The surface this nanobody covers is built from two helical stretches and the loop that joins them, on a GTP-binding protein from Pseudomonadota. It is rich in glutamates, with a tyrosine and a few aliphatic and basic side chains among them.

The target sequence: MIEKHDLHHEFPEHYDRIHELKISNSHFAHLFEEYHSVNREILRIEEGVENTTDEYLEELKKKRLLLKDKLYGIITNT

The starting nanobody: QVQLVESGGGSVQAGGSLRLSCAASGSISDFRAMAWFRQAPGKGREGVAVINLIKHYADAVKGRFTISQDNAKNTLYLQMNSLKPEDTAMYYCAATKKYIGYSRLFSLDGYAYWGQGTQVTVSS

Predicted structure:
Amino acid sequence: MIEKHDLHHEFPEHYDRIHELKISNSHFAHLFEEYHSVNREILRIEEGVENTTDEYLEELKKKRLLLKDKLYGIITNT
Amino acid sequence: QVQLVESGGGSVQAGGSLRLSCAASGSISDFRAMAWFRQAPGKGREGVAVINLIKHYADAVKGRFTISQDNAKNTLYLQMNSLKPEDTAMYYCAATKKYIGYSRLFSLDGYAYWGQGTQVTVSS
């Protein structure tokens, strides 16, 4: 099952690179797990499984974008 | 080895102010959330304020308490204004390095690191 905003599908041309970085780069691995955790909370809120304020949801979306940009920087900087 | 040490508690008359501090032995930027909890005599420990992406407050303290942090000093603060006798409690600093969701921000089980507490006593 492919989650909306799953990182492998956000950057499909980097699929193998992402997999390699998760294993070889501990900083990348921690950012990846944080991205997933934030994304899963956003998806649960948008699906109506969890409630939050509009303010907090907006901050989560900003954090997801920031993490995505950081991850992309690592992916492309080799 | 994360250590959290609270200070700034004491006795004050109703309407007064206190500022609590929580010094962390490591960098607080490693925490995904930090929080203040409190426990009054004969009651369970309850969440007071949380800081993560934004600041969150229990309804009982909104508008009177302000949580903040200083990353350079590795210190969490709780500014308590307009104190009431009902605010009398032992106040605890808590932190976690794990992501916790919105619904668990005020839950004790979301936090792995705890200070020893500092007593706040508000007299009429």

Residues are numbered sequentially along each chain, not by an antibody scheme. Structures and binding outcomes alike are computed predictions, not measurements. Each round tests a mutation in the binder against the working design, the best one so far.

Which is predicted to bind more tightly, the I54N variant or the starting design? The starting design. I54, in CDR2, packs against the target's E55, Y56 and E59, and with asparagine there the complex cannot be modelled reliably. A polar amide is probably a poor cover for a tyrosine ring and the carbon stems of two glutamates.

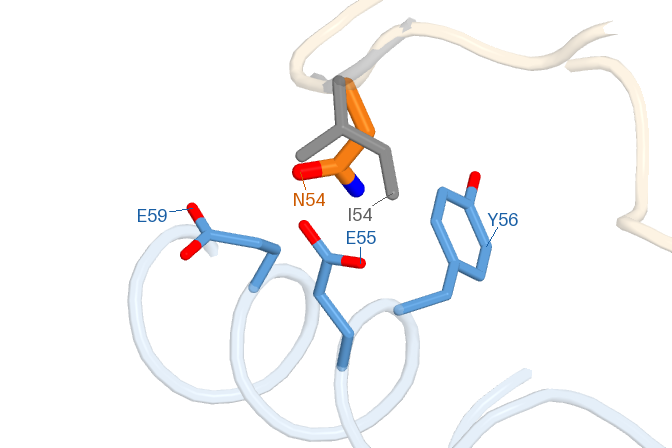
I54N laid onto the earlier pose near the target's E55, Y56 and E59, with the old side chain gray, the new one orange and target residues blue. Only one of the repeated predictions is pictured each time, with dashes for its possible hydrogen bonds; the text counts only contacts that most of the models share.

How does L53N compare with the working design in predicted affinity? It falls short. L53, also in CDR2, rests against the target's Y56, E59, L60 and K63. The variant has no convincing bound structure. Asparagine is close to leucine in size, so polarity is the likelier problem.

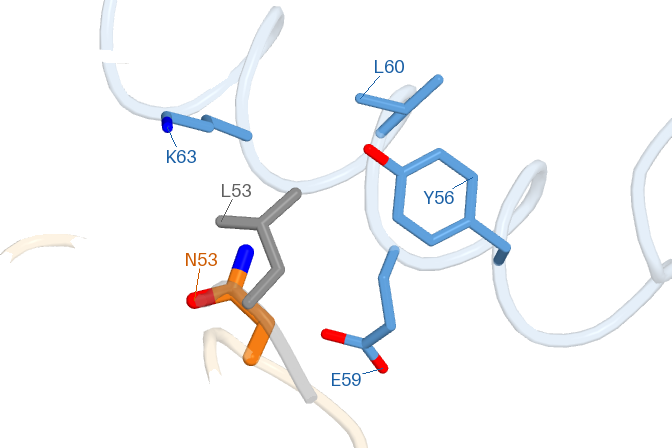
L53N beside the target's Y56, E59, L60 and K63.

Does Y102T reduce the computed affinity? Yes, it seems to. Y102, in CDR3, packs on the target's T52 and Y56 while its backbone hydrogen-bonds to E41. Threonine offers much less nonpolar surface, which may be why the variant's placement becomes uncertain.

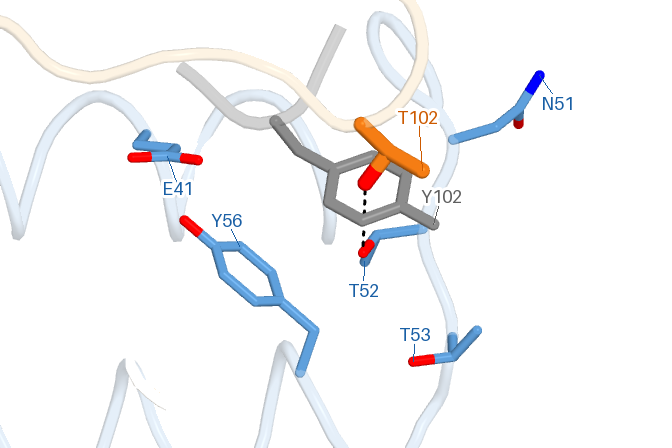
Y102T with the target's E41, T52 and Y56.

Is the R32E variant expected to bind worse? Yes, worse. R32, in CDR1, lies against the target's E34 and forms a salt bridge with it. No dependable pose emerges for the variant, plausibly because reversing the charge turns that attraction into repulsion.

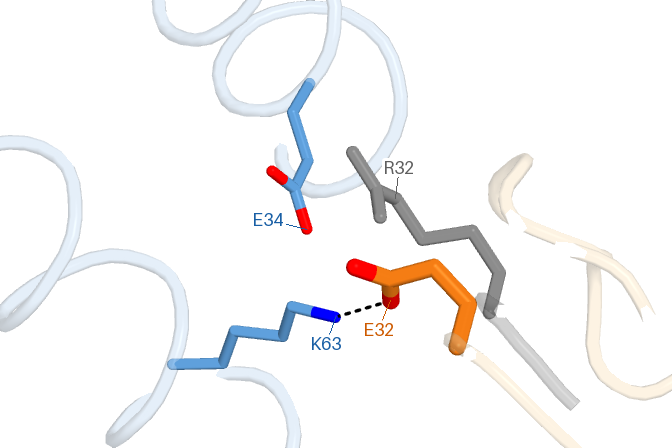
R32E near the target's E34 and K63.

Does Y102V leave predicted binding better or worse? Neither; it looks about equal, and the working design keeps its tyrosine. Valine preserves the backbone bond to the target's E41 and the packing on Y56, and touches E50 instead of T52. Elsewhere, the binder's Y99 loses its hydrogen bond to E41. Valine is nearly threonine's shape with a methyl in place of the hydroxyl, suggesting that nonpolar contact matters more here than a ring.

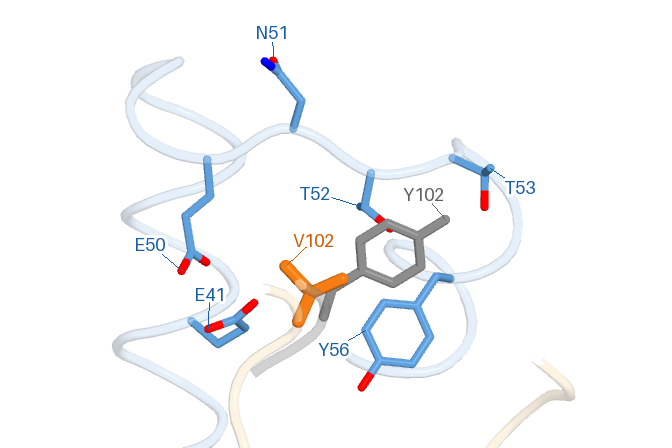
Y102V among the target's E41, E50, T52 and Y56.

How does modelled binding shift, if at all, with I54H? It shifts downward. Isoleucine's packing on the target's E55, Y56 and E59 gives way to a complex too uncertain to read. A flat, polar ring seems a poor substitute for an aliphatic side chain.

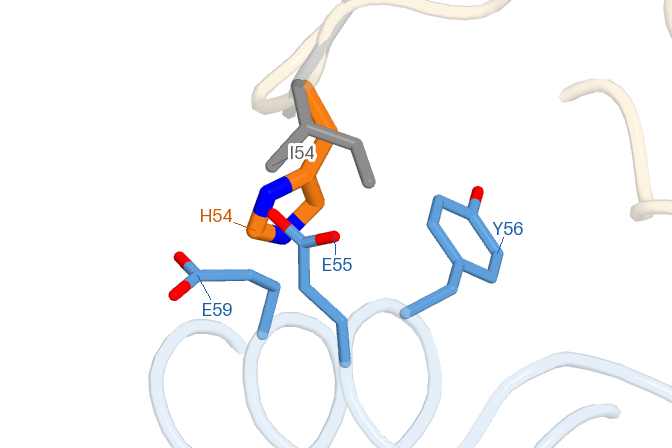
I54H overlaid on the earlier pose, by the target's E55, Y56 and E59.

Between the I100H variant and the working design, which is the tighter predicted binder? The working design. I100, in CDR3, has no consistent contact with the target, yet the histidine variant finds no clear way to dock. The contacts do not explain this result.

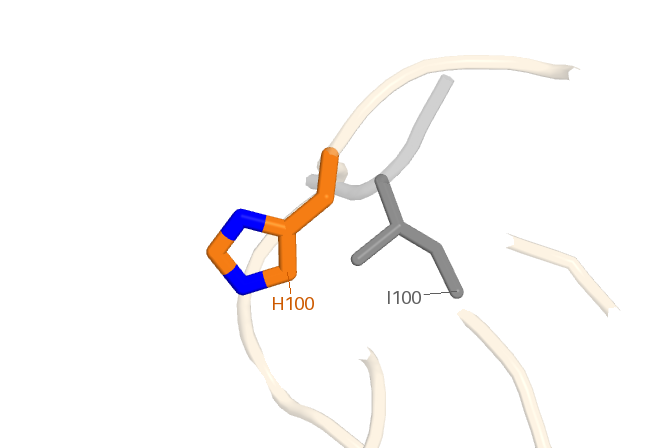
I100H placed on the earlier pose, with no target residue close enough to draw.

How does L53D measure up in computed affinity? It falls below the working design, and its bound position is unresolved. Aspartate removes the leucine that covers the target's Y56 and L60 and would put a negative charge near E59. Together with L53N, this suggests the site needs a hydrophobic side chain.

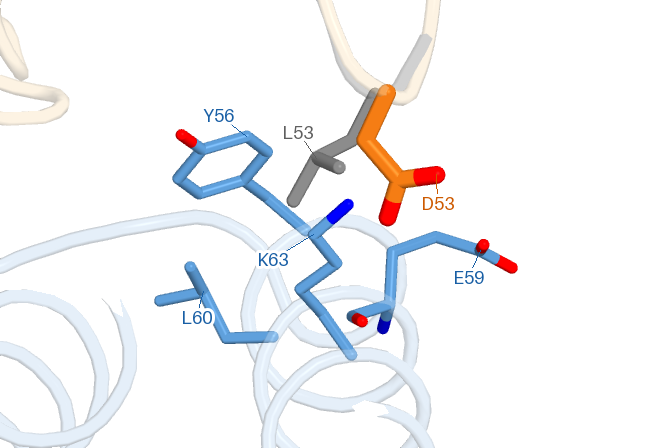
L53D on the earlier pose, with the target's Y56, E59, L60 and K63.

Does I54E lower the predicted affinity? Yes, it appears to, and no trustworthy complex results. Where isoleucine packs between the target's E55 and E59, a third carboxylate would probably be repelled by both.

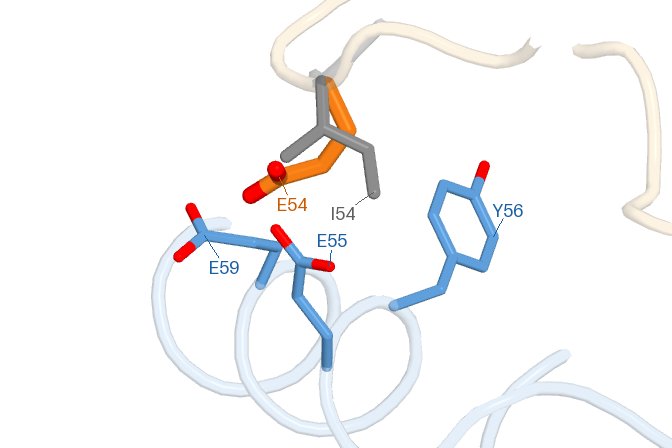
I54E superimposed on the earlier pose, next to the target's E55, Y56 and E59.

Will the Y102D variant bind worse in the model? Yes, worse, with no settled docking position. Aspartate gives up the ring that lies on the target's T52 and Y56 and would bring a like charge toward E41. Both polar replacements fare worse than valine, which fits a need for nonpolar surface.

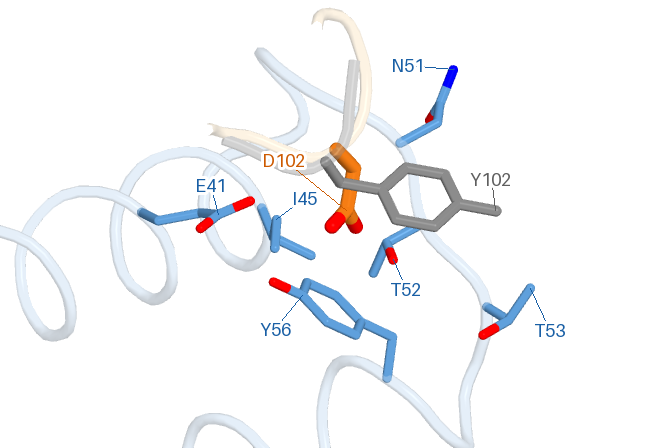
Y102D set on the earlier pose, near the target's E41, T52 and Y56.

Is predicted binding better or worse after I54W? Worse. Tryptophan is hydrophobic, but the variant still yields no reliable structure. Its double ring may be too bulky for the spot isoleucine fills against the target's E55, Y56 and E59.

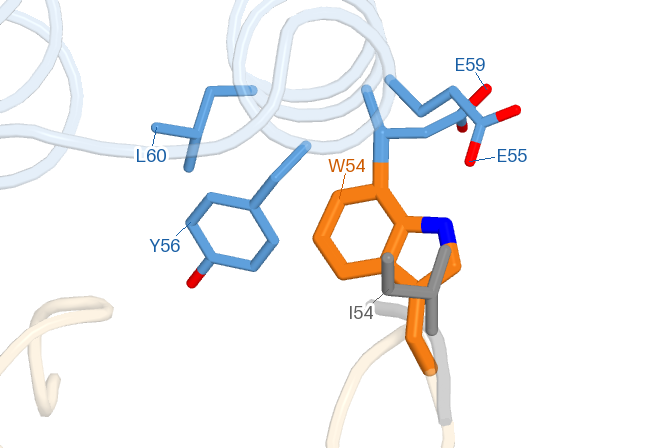
I54W against the target's E55, Y56, E59 and L60.

Which way, if any, does Y99H move the computed binding? Upward, and the variant becomes the working design. Y99, in CDR3, packs on the target's S37, V38 and E41 and hydrogen-bonds to E41. Histidine keeps that bond and the packing on S37 and V38, but no longer packs on E41. The binder's R32 also comes close to the target's K63, a like charge. The smaller ring may fit more comfortably, though the contacts alone do not account for the gain.

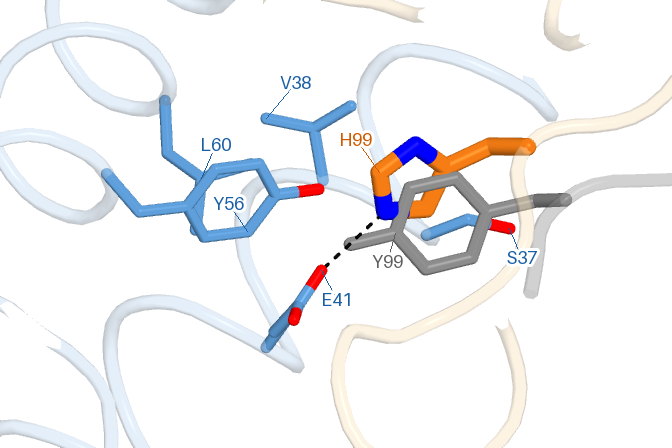
Y99H with the target's S37, V38 and E41.

Which should bind more tightly by prediction, the I54L variant or the working design? The variant, so L54 is carried forward alongside H99. Leucine packs on the same target residues as isoleucine: E55, Y56 and E59. It has the same size and hydrophobicity but branches one carbon farther out, which may make for a snugger fit.

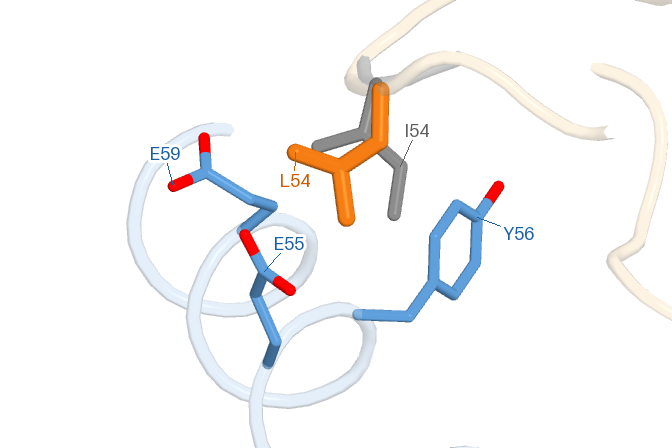
I54L beside the target's E55, Y56 and E59.

Where does H99Q stand against the working design in predicted affinity? Far below it. Glutamine keeps histidine's hydrogen bond to the target's E41 and its packing on S37, but loses V38. Tyrosine and histidine both reach that valine, so the bond alone seems insufficient without a ring to pack there.

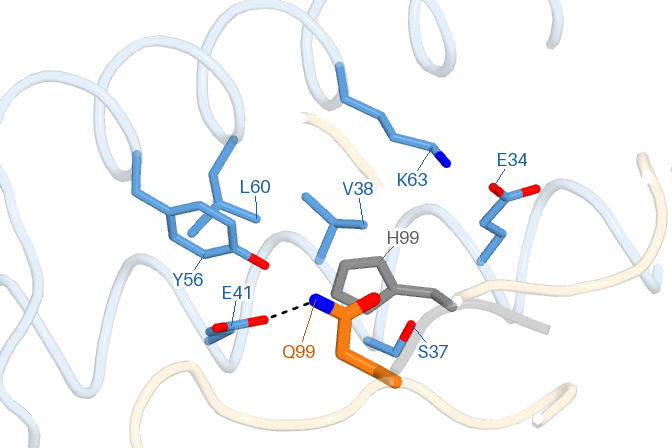
H99Q near the target's S37, V38 and E41.

Does L54R weaken the modelled affinity? Yes, by a large margin. Leucine's packing on the target's E55, Y56 and E59 is replaced by a prediction with no credible pose. Arginine might look like a natural partner for two glutamates, but the variants at this position point to a need for compact aliphatic packing, which opposite charge cannot replace.

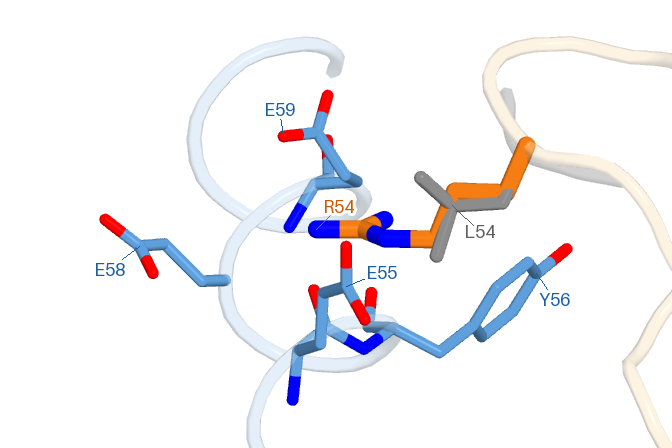
L54R laid over the earlier pose, with the target's E55, Y56, E58 and E59.

Is the N52M variant predicted to bind worse? Yes, worse. N52, in CDR2, hydrogen-bonds to the target's Y56, whereas methionine only grazes that residue. The swap appears to give up a specific polar contact for almost no packing in return.

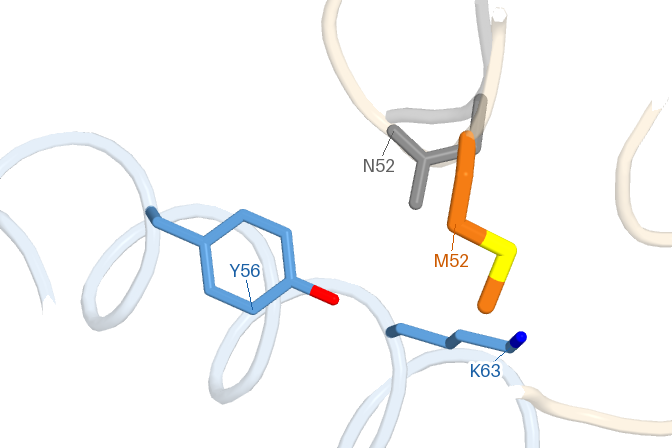
N52M with the target's Y56 and K63.

Does G101Y make the computed binding better or worse? Better, and the mutation is kept. G101, in CDR3, only brushes the target's E41, while tyrosine packs on both E41 and R44. The binder's S103 also gains a hydrogen bond to the target's E50. The ring probably covers surface that glycine leaves bare, and it may help settle the loop.

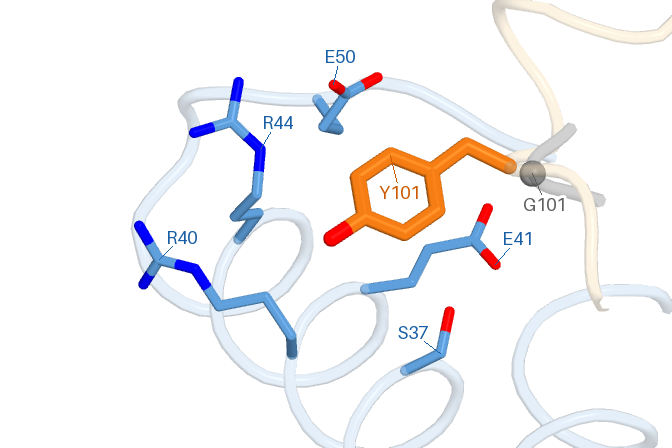
G101Y among the target's S37, R40, E41, R44 and E50.

The best design overall carries I54L+Y99H+G101Y. It is predicted to bind far better than the starting nanobody, and its interface is modelled with confidence.

Its sequence: QVQLVESGGGSVQAGGSLRLSCAASGSISDFRAMAWFRQAPGKGREGVAVINLLKHYADAVKGRFTISQDNAKNTLYLQMNSLKPEDTAMYYCAATKKHIYYSRLFSLDGYAYWGQGTQVTVSS

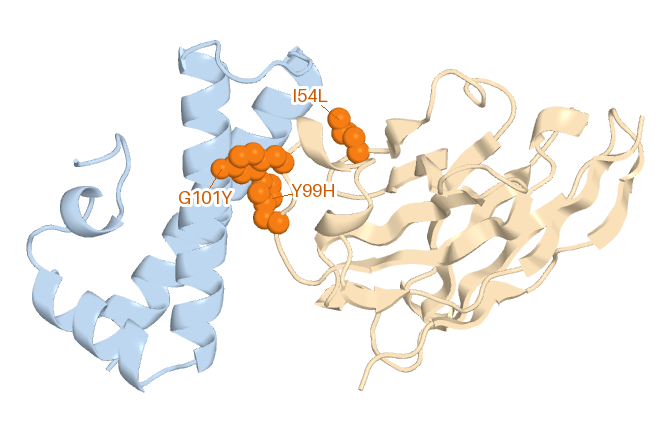
The final complex, with the target pale blue, the binder pale orange and the side chains changed by I54L+Y99H+G101Y as orange spheres.

For all this target's acidity, the predictions favor well-fitted packing around its Y56, supported by a few polar anchors. In the binder's CDR2, they favor leucine at both 53 and 54, with N52 hydrogen-bonding to Y56. The binder's H56 also packs there, though it goes untested. In CDR1, they favor keeping R32 opposite the target's E34.

In CDR3, the favored residue at 99 is histidine, a small ring that both packs on the target's V38 and bonds to E41. Position 101 benefits from a tyrosine across E41 and R44, which comes with a bond from the binder's S103 to the target's E50. Position 102 needs nonpolar contact with Y56, from tyrosine or valine.

The predictions argue against polar or charged replacements at 53, 54 and 102, oversized rings at 54, an acid at 32, and mutations that lose the hydrogen bond at 52 or the ring at 99. They also favor leaving I100 in place, a reminder that a residue with no steady target contact is not necessarily free to change.